Side-chain edits in a minibinder against a bacterial aminopeptidase

The target is a bacterial aminopeptidase, an enzyme that removes residues from the amino ends of peptides. The sequence shown may be a single domain of it.

Target sequence: MEPAQDRTIIPADYPELKQLVWSRDPLRPIPAEEAFSIYERNWRFVDERGLTRREADLIEDLARAFGGGVMLKSR

Starting binder, 83 residues: NNLSAAELREKRRLEKLIAWIKAAMAELIAAGYREVSKGEWENPPGVSSLPREYTKGGMSATELFNEAYRLIAAAERKLKKYQ

In silico complex, binder last:
Amino acid sequence: MEPAQDRTIIPADYPELKQLVWSRDPLRPIPAEEAFSIYERNWRFVDERGLTRREADLIEDLARAFGGGVMLKSR
Amino acid sequence: NNLSAAELREKRRLEKLIAWIKAAMAELIAAGYREVSKGEWENPPGVSSLPREYTKGGMSATELFNEAYRLIAAAERKLKKYQ
């Protein structure tokens, strides 16, 4: 399993992330730390109740790798 | 109208997409991006590219803002079926 800190993320695979990066190519991989920052900075625009299990698992992994196990969610 | 769980999820998704795109445009306008003629956008003085979080493959300010408005319009059309 690739360590989360070295992982690249393809936004097209994750419905909420894809929407958050509407101004980017969703097929271009981004660094995992960047994905975490995008989620954390823009959490108010994420439909938390509609997260797929796969994306929720990704977010948990990112919070563990980059947020000490937590994500600071803006309101 | 009573919406199904799937319809409520789609409605929320579209509303959040619109809110996000509007917030992104507002941030860029506050940074000095300006519409100088219909559908034609100009960077702030001394700025040669969009901020990193908005750039993809060399998209211009004009291309970004026009795409943003197109996406908002498409989302608003889809939302009409949930009124």

The site centers on a target loop carrying Trp22, Ser23, Arg24, Asp25 and Arg28. Neighboring target helices add nonpolar Leu20, Ile38 and Phe45, polar Gln19 and Asn42, and charged residues such as Glu34 and Arg41. The binder meets this surface with two helices and a loop.

All structures and changes in binding described here are predicted; none is measured. Each design is compared with the parent, meaning the best design so far, and edits carry forward only when a design replaces it.

1. The binder loop edit E53Q is computed to be about neutral, and the parent stays. Glu53 forms a salt bridge with target Arg41 and a hydrogen bond from its backbone to target Arg24, whereas Gln53 only grazes Arg41. Losing the ion pair at so little cost suggests that it contributes little net binding energy, as is common when water competes for the charges.

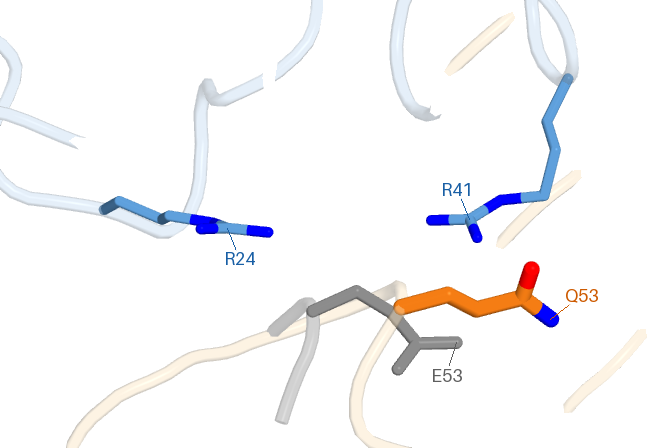
E53Q beside target Arg24 and Arg41, with the old side chain in gray, the new one in orange and target residues in blue. Each close-up shows one of several predicted models, with close polar atoms joined by dashes; the description keeps to bonds found in a majority of the models.

2. R52Y, in the same loop, is computed to be strongly favorable and gives the new parent. Arg52 has a salt bridge with target Glu34, while Tyr52 finds no lasting partner in this model. The backbone of binder Tyr54 also loses its hydrogen bond to target Ser23. These contact changes do not explain the gain.

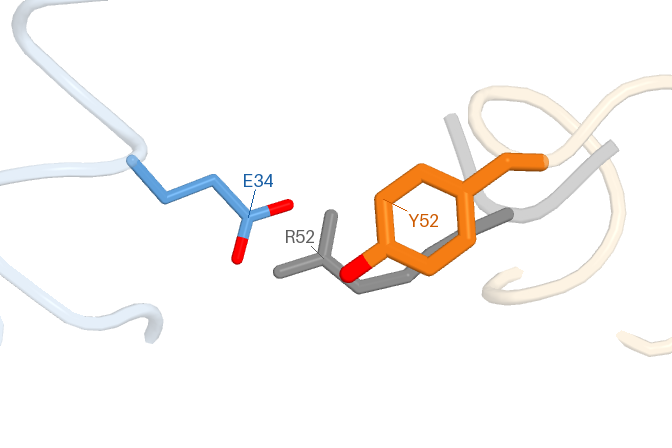
R52Y with target Glu34.

3. Reversing a loop charge with K56E is computed to be unfavorable. In the parent, Lys56 lies against target Arg24 and pairs with target Glu34. Glu56 instead forms salt bridges with target Arg24 and Arg28, and binder Tyr54 regains its backbone bond to target Ser23. The Glu34 pairing may be worth more in this parent than everything that replaces it.

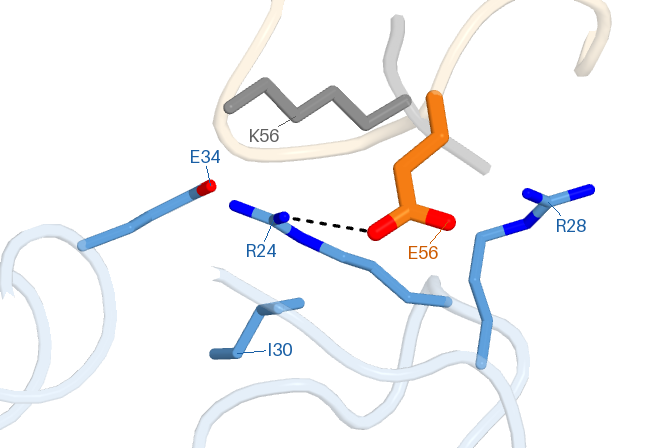
K56E among target Arg24, Arg28, Ile30 and Glu34.

4. For L64N, in the binder's second helix, the computed effect is strongly unfavorable. Leu64 rests against target Trp22, and the asparagine design cannot be placed reliably on the target. A small polar amide is probably a poor substitute for leucine as a cover for the indole ring.

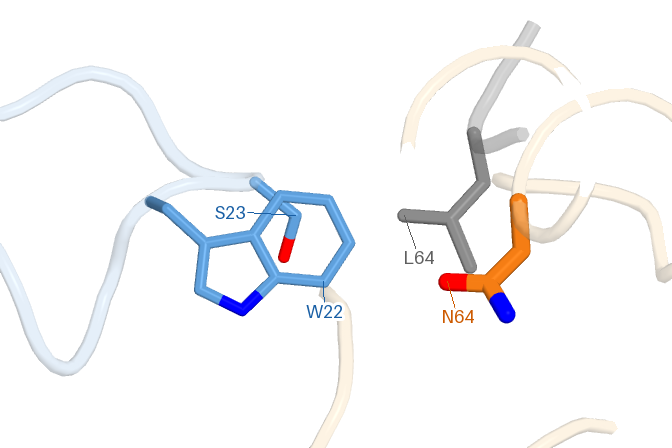
L64N near target Trp22 and Ser23.

5. K16Q, in the first helix, is computed to be highly unfavorable. Lys16 runs along target Phe45, Val46 and Asp47 and donates a hydrogen bond to the backbone of target Arg44. With glutamine, the binding arrangement is uncertain. The shorter, neutral side chain plausibly lacks the reach or charge that this position needs.

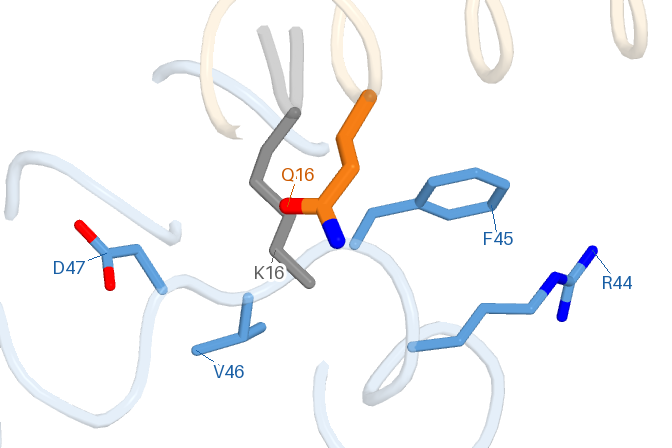
K16Q alongside target Arg44, Phe45, Val46 and Asp47.

6. Together, R12Y, W20Y and M59D are computed to be strongly unfavorable. In the first helix, Tyr12 still touches target Asp47 but loses arginine's salt bridge to it. Tyr20 retains tryptophan's contacts, and loop position 59 only brushes target Ser23 before and after. Elsewhere, binder Arg13 loses its backbone bond to target Gln19, and binder Lys16 loses contact with target Val46 and Asp47. The first helix may be seated less well, but no single edit can be blamed.

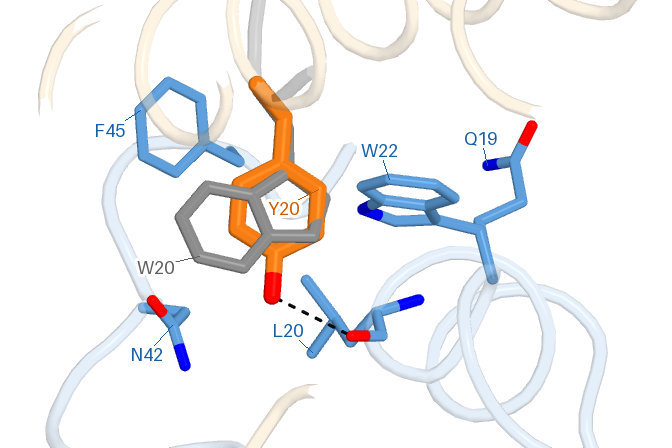
W20Y with target Gln19, Leu20, Trp22, Asn42 and Phe45.

7. The second-helix edit L71H is computed to be unfavorable. Like Leu71, His71 lies against target Trp22, and it adds a hydrogen bond to that residue's backbone. The bond may not repay the cost of removing water from the imidazole, or a rigid ring may fit less well than an aliphatic chain.

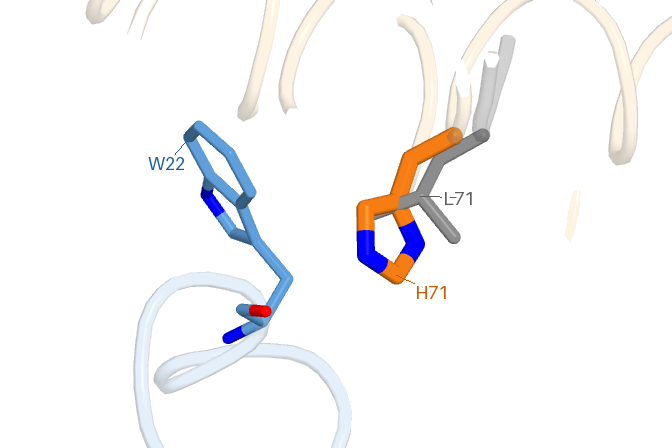
L71H beside target Trp22.

8. In the loop, K56L is computed to be very unfavorable. The model gives no dependable complex to compare with the contacts of Lys56 at target Arg24 and Glu34. Leucine offers hydrocarbon but cannot form the Glu34 salt bridge, and it probably suits this charged patch poorly.

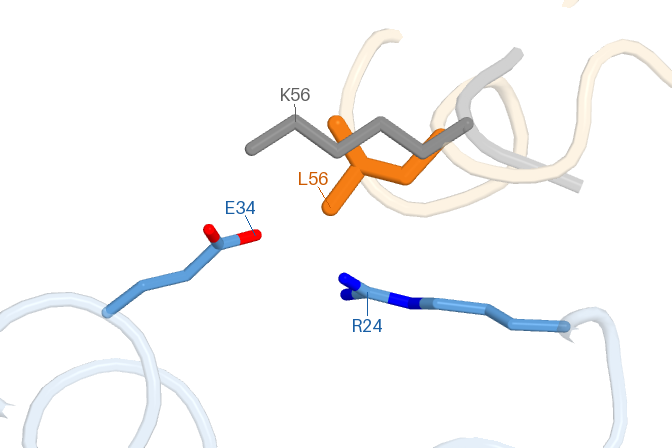
K56L with target Arg24 and Glu34.

9. An aromatic edit at the same position, K56F, is computed to be strongly unfavorable. Phe56 stays against target Arg24, but the salt bridge to target Glu34 is gone. Glutamate, leucine and phenylalanine all give up that pairing, and glutamate, which forms other salt bridges, costs least. The position appears to prefer a charge that finds a partner.

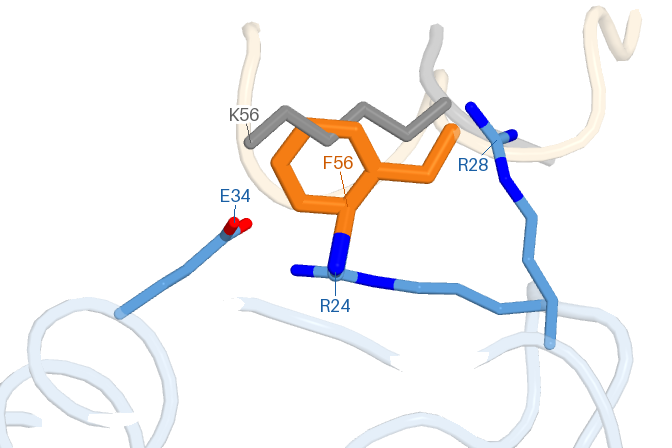
K56F near target Arg24, Arg28 and Glu34.

10. The combination of A19T, A23L and E53D is computed to be highly unfavorable. In the parent, Ala19 and Ala23 of the first helix sit against target Phe45, and loop residue Glu53 pairs with target Arg41. The edited binder has no trustworthy placement. Larger side chains may crowd Phe45, and aspartate shortens the reach toward Arg41, but these effects cannot be separated.

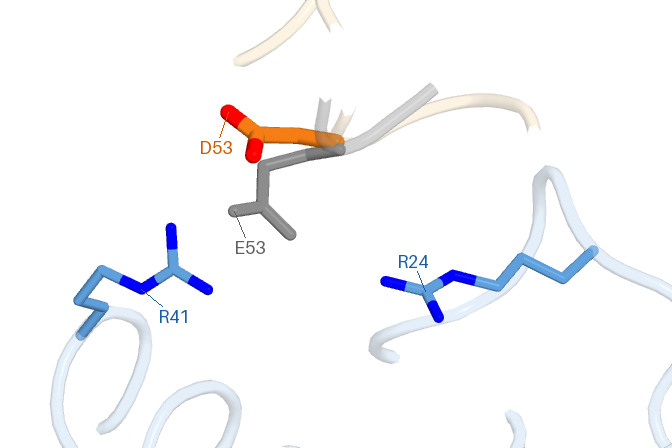
E53D with target Arg24 and Arg41, shown with the variant laid onto the parent's pose.

11. With L71F in the second helix, the computed change is strongly unfavorable. Leu71 contacts target Trp22, whereas the phenylalanine design yields no convincing complex. Both histidine and phenylalanine fare worse than leucine, which suggests that rings fit poorly here and that hydrophobicity alone is insufficient.

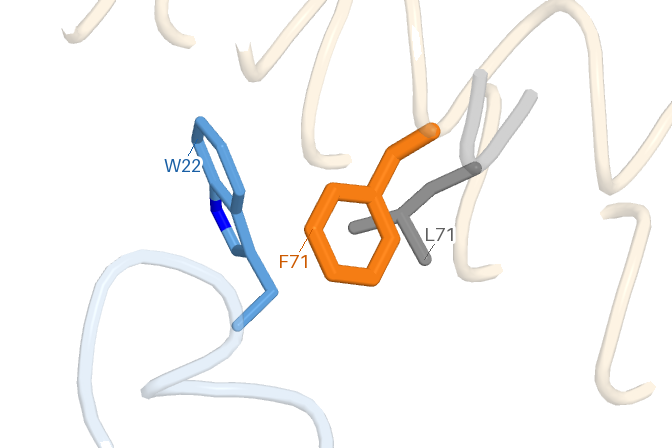
L71F beside target Trp22.

12. K16V, in the first helix, is computed to be very unfavorable. Valine cannot make lysine's side-chain hydrogen bond to target Arg44, is probably too short to span target Phe45 through Asp47, and is a weaker helix former. How this design would dock is unresolved. Together with K16Q, it points to a need for a long, positively charged side chain.

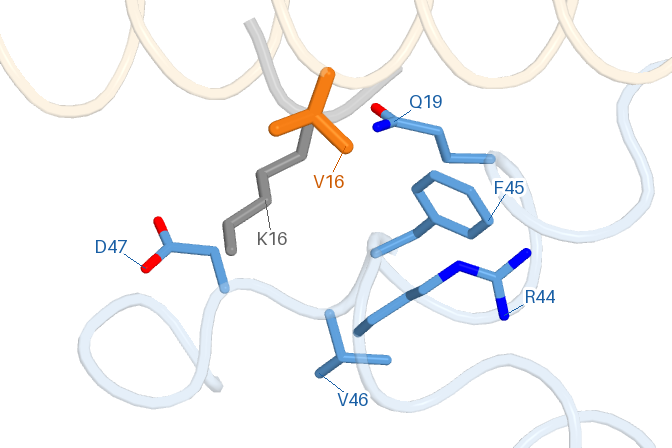
K16V with target Gln19, Arg44, Phe45, Val46 and Asp47.

13. W20I, in the first helix, is computed to be favorable, and this design becomes the parent. Trp20 touches target Leu20, Trp22, Asn42 and Phe45 and hydrogen-bonds to the backbone of that leucine. The smaller Ile20 fits against target Gln19, Leu20 and Phe45. Binder Lys16 gains a salt bridge with target Glu16 and a hydrogen bond to the backbone of target Phe45, while binder Ala24 reaches target Trp22. Binder Arg9 and Arg12 let go of target Gly50 and Asp47, respectively. Reduced bulk may let the helix settle differently, trading peripheral contacts for a better central fit.

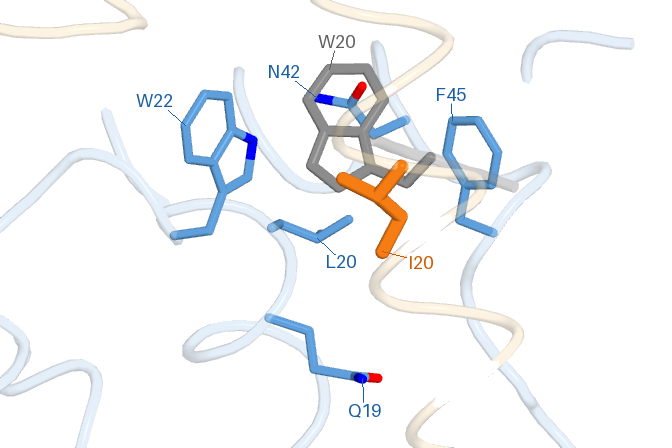
W20I among target Gln19, Leu20, Trp22, Asn42 and Phe45.

14. A design carrying R13G, I21K and Y52I is computed to be strongly unfavorable. In the current parent, the backbone of Arg13 bonds to target Gln19, and Ile21 leans on target Trp22. Tyr52 now touches and hydrogen-bonds to target Glu34, with its backbone bonded to target Arg24. The edited complex is too uncertain to interpret. Glycine could loosen the first helix, lysine could put a charge into nonpolar packing, and isoleucine lacks tyrosine's hydroxyl; any of these may contribute.

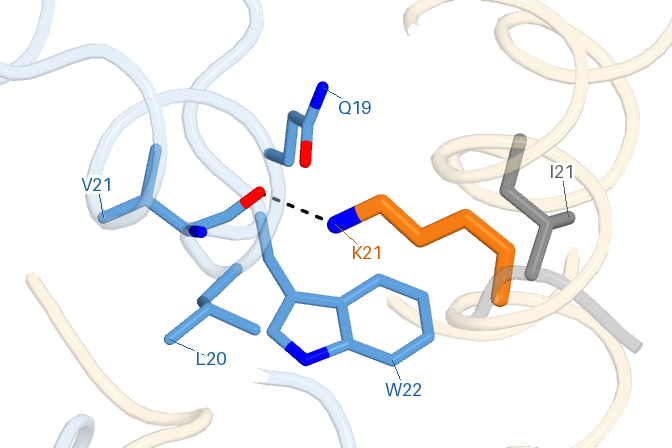
I21K near target Gln19, Leu20, Val21 and Trp22.

15. Together, K56D, E67L and L71K are computed to be favorable, and all three pass into the new parent. Neither Lys56 nor Glu67 has a persistent target contact in the preceding parent. Asp56 nestles against target Arg24 and Arg28, forms salt bridges with them and bonds to the backbone of target Asp25. In the second helix, Leu67 covers target Trp22 and Ser23, while Lys71 keeps the Trp22 contact, presumably through its methylene groups. Unlike K56E earlier, this acidic edit has no Glu34 pairing to sacrifice, which may help, although the gain belongs to the set as a whole.

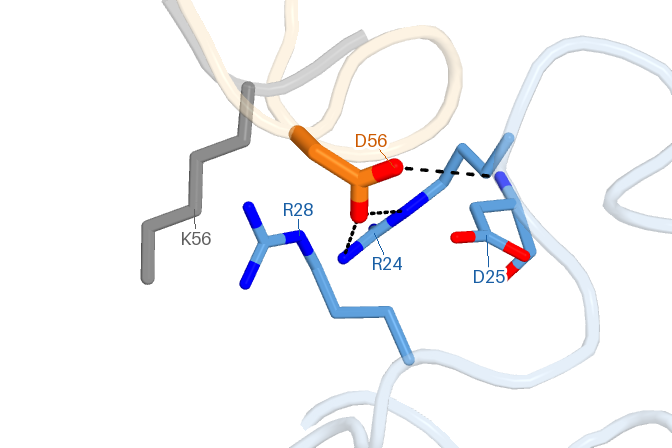
K56D with target Arg24, Asp25 and Arg28.

16. The computed effect of R13M, Y52R and E53Q is about neutral, so the parent is retained. Met13 and Arg52 keep the backbone bonds to target Gln19 and Arg24, respectively, but tyrosine's contact with target Glu34 disappears. Gln53 stays against target Ile38 and exchanges its predecessor's salt bridge for hydrogen bonds to target Arg41, Asn42 and the Leu20 backbone. Binder Tyr54 gains contact with target Trp22, while binder Asp56 loses its packing against target Arg24 and its bond to target Asp25. Gains and losses may cancel. Arginine's return at no net cost also suggests that the advantage of Tyr52 depends on context.

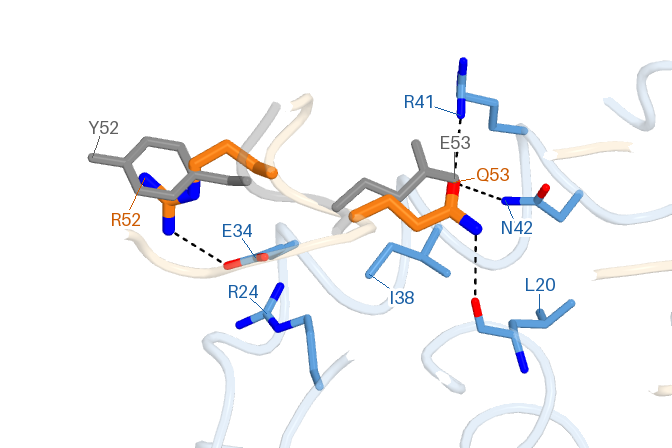
E53Q and Y52R with target Leu20, Arg24, Glu34, Ile38, Arg41 and Asn42.

17. K22Q, Y52K and E53Q are jointly computed to make little difference, and the parent stands. Position 22 of the binder's first helix has no stable target contact with either side chain. Lys52 preserves the backbone bond to target Arg24 but leaves target Glu34. Gln53 again touches target Ile38 and hydrogen-bonds to target Arg41 and Asn42, consistent with an amide being able to stand in for the acid.

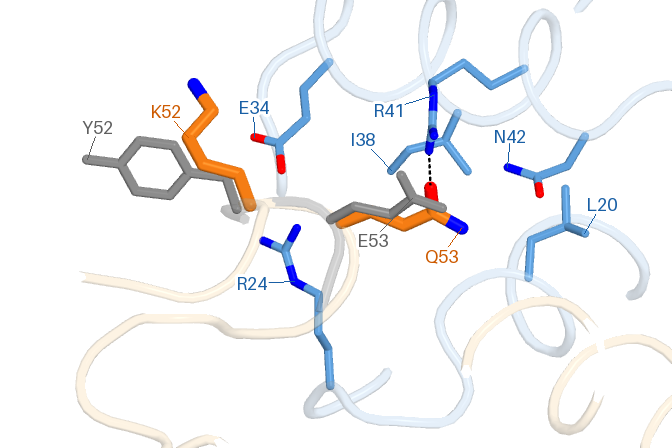
E53Q and Y52K with target Leu20, Arg24, Glu34, Ile38, Arg41 and Asn42.

The best of the series is design 15, which carries W20I, R52Y, K56D, E67L and L71K. Its binding is computed to be far more favorable than that of the starting binder, and its interface is predicted with confidence.

Final sequence: NNLSAAELREKRRLEKLIAIIKAAMAELIAAGYREVSKGEWENPPGVSSLPYEYTDGGMSATELFNLAYRKIAAAERKLKKYQ

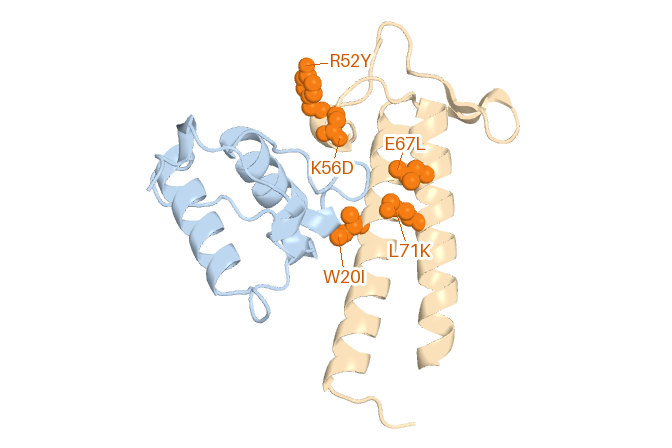
The whole final complex, with the target in pale blue, the binder in pale orange and the side chains that differ from the start as orange spheres.

Against this target, the predictions favor close aliphatic packing around two aromatic residues. Target Trp22 is surrounded by binder Ile21, Ala24, Leu64, Leu67, Ala68 and Lys71. Target Phe45 meets binder Lys16, Ile20 and Ala23. Isoleucine is preferred to tryptophan at binder position 20, and position 16 favors lysine, whose long chain carries a charge to target Glu16.

In the binder loop, the predictions favor side chains that complement the target's charged surface. Tyrosine is the best-supported choice at 52, although arginine and lysine are tolerated alongside other edits. Either glutamate or glutamine serves at 53, facing target Arg41. Position 56 does best with a paired charge: lysine when it reaches target Glu34, or aspartate against target Arg24 and Arg28 in the final combination.

On the binder, the predictions argue against a small polar residue at 64, rings at 71, nonpolar residues at 56 and shorter neutral residues at 16. Enlarging Ala19 and Ala23, placing glycine at 13 or adding a charge at 21 also deserves caution, though that evidence comes only from combined edits.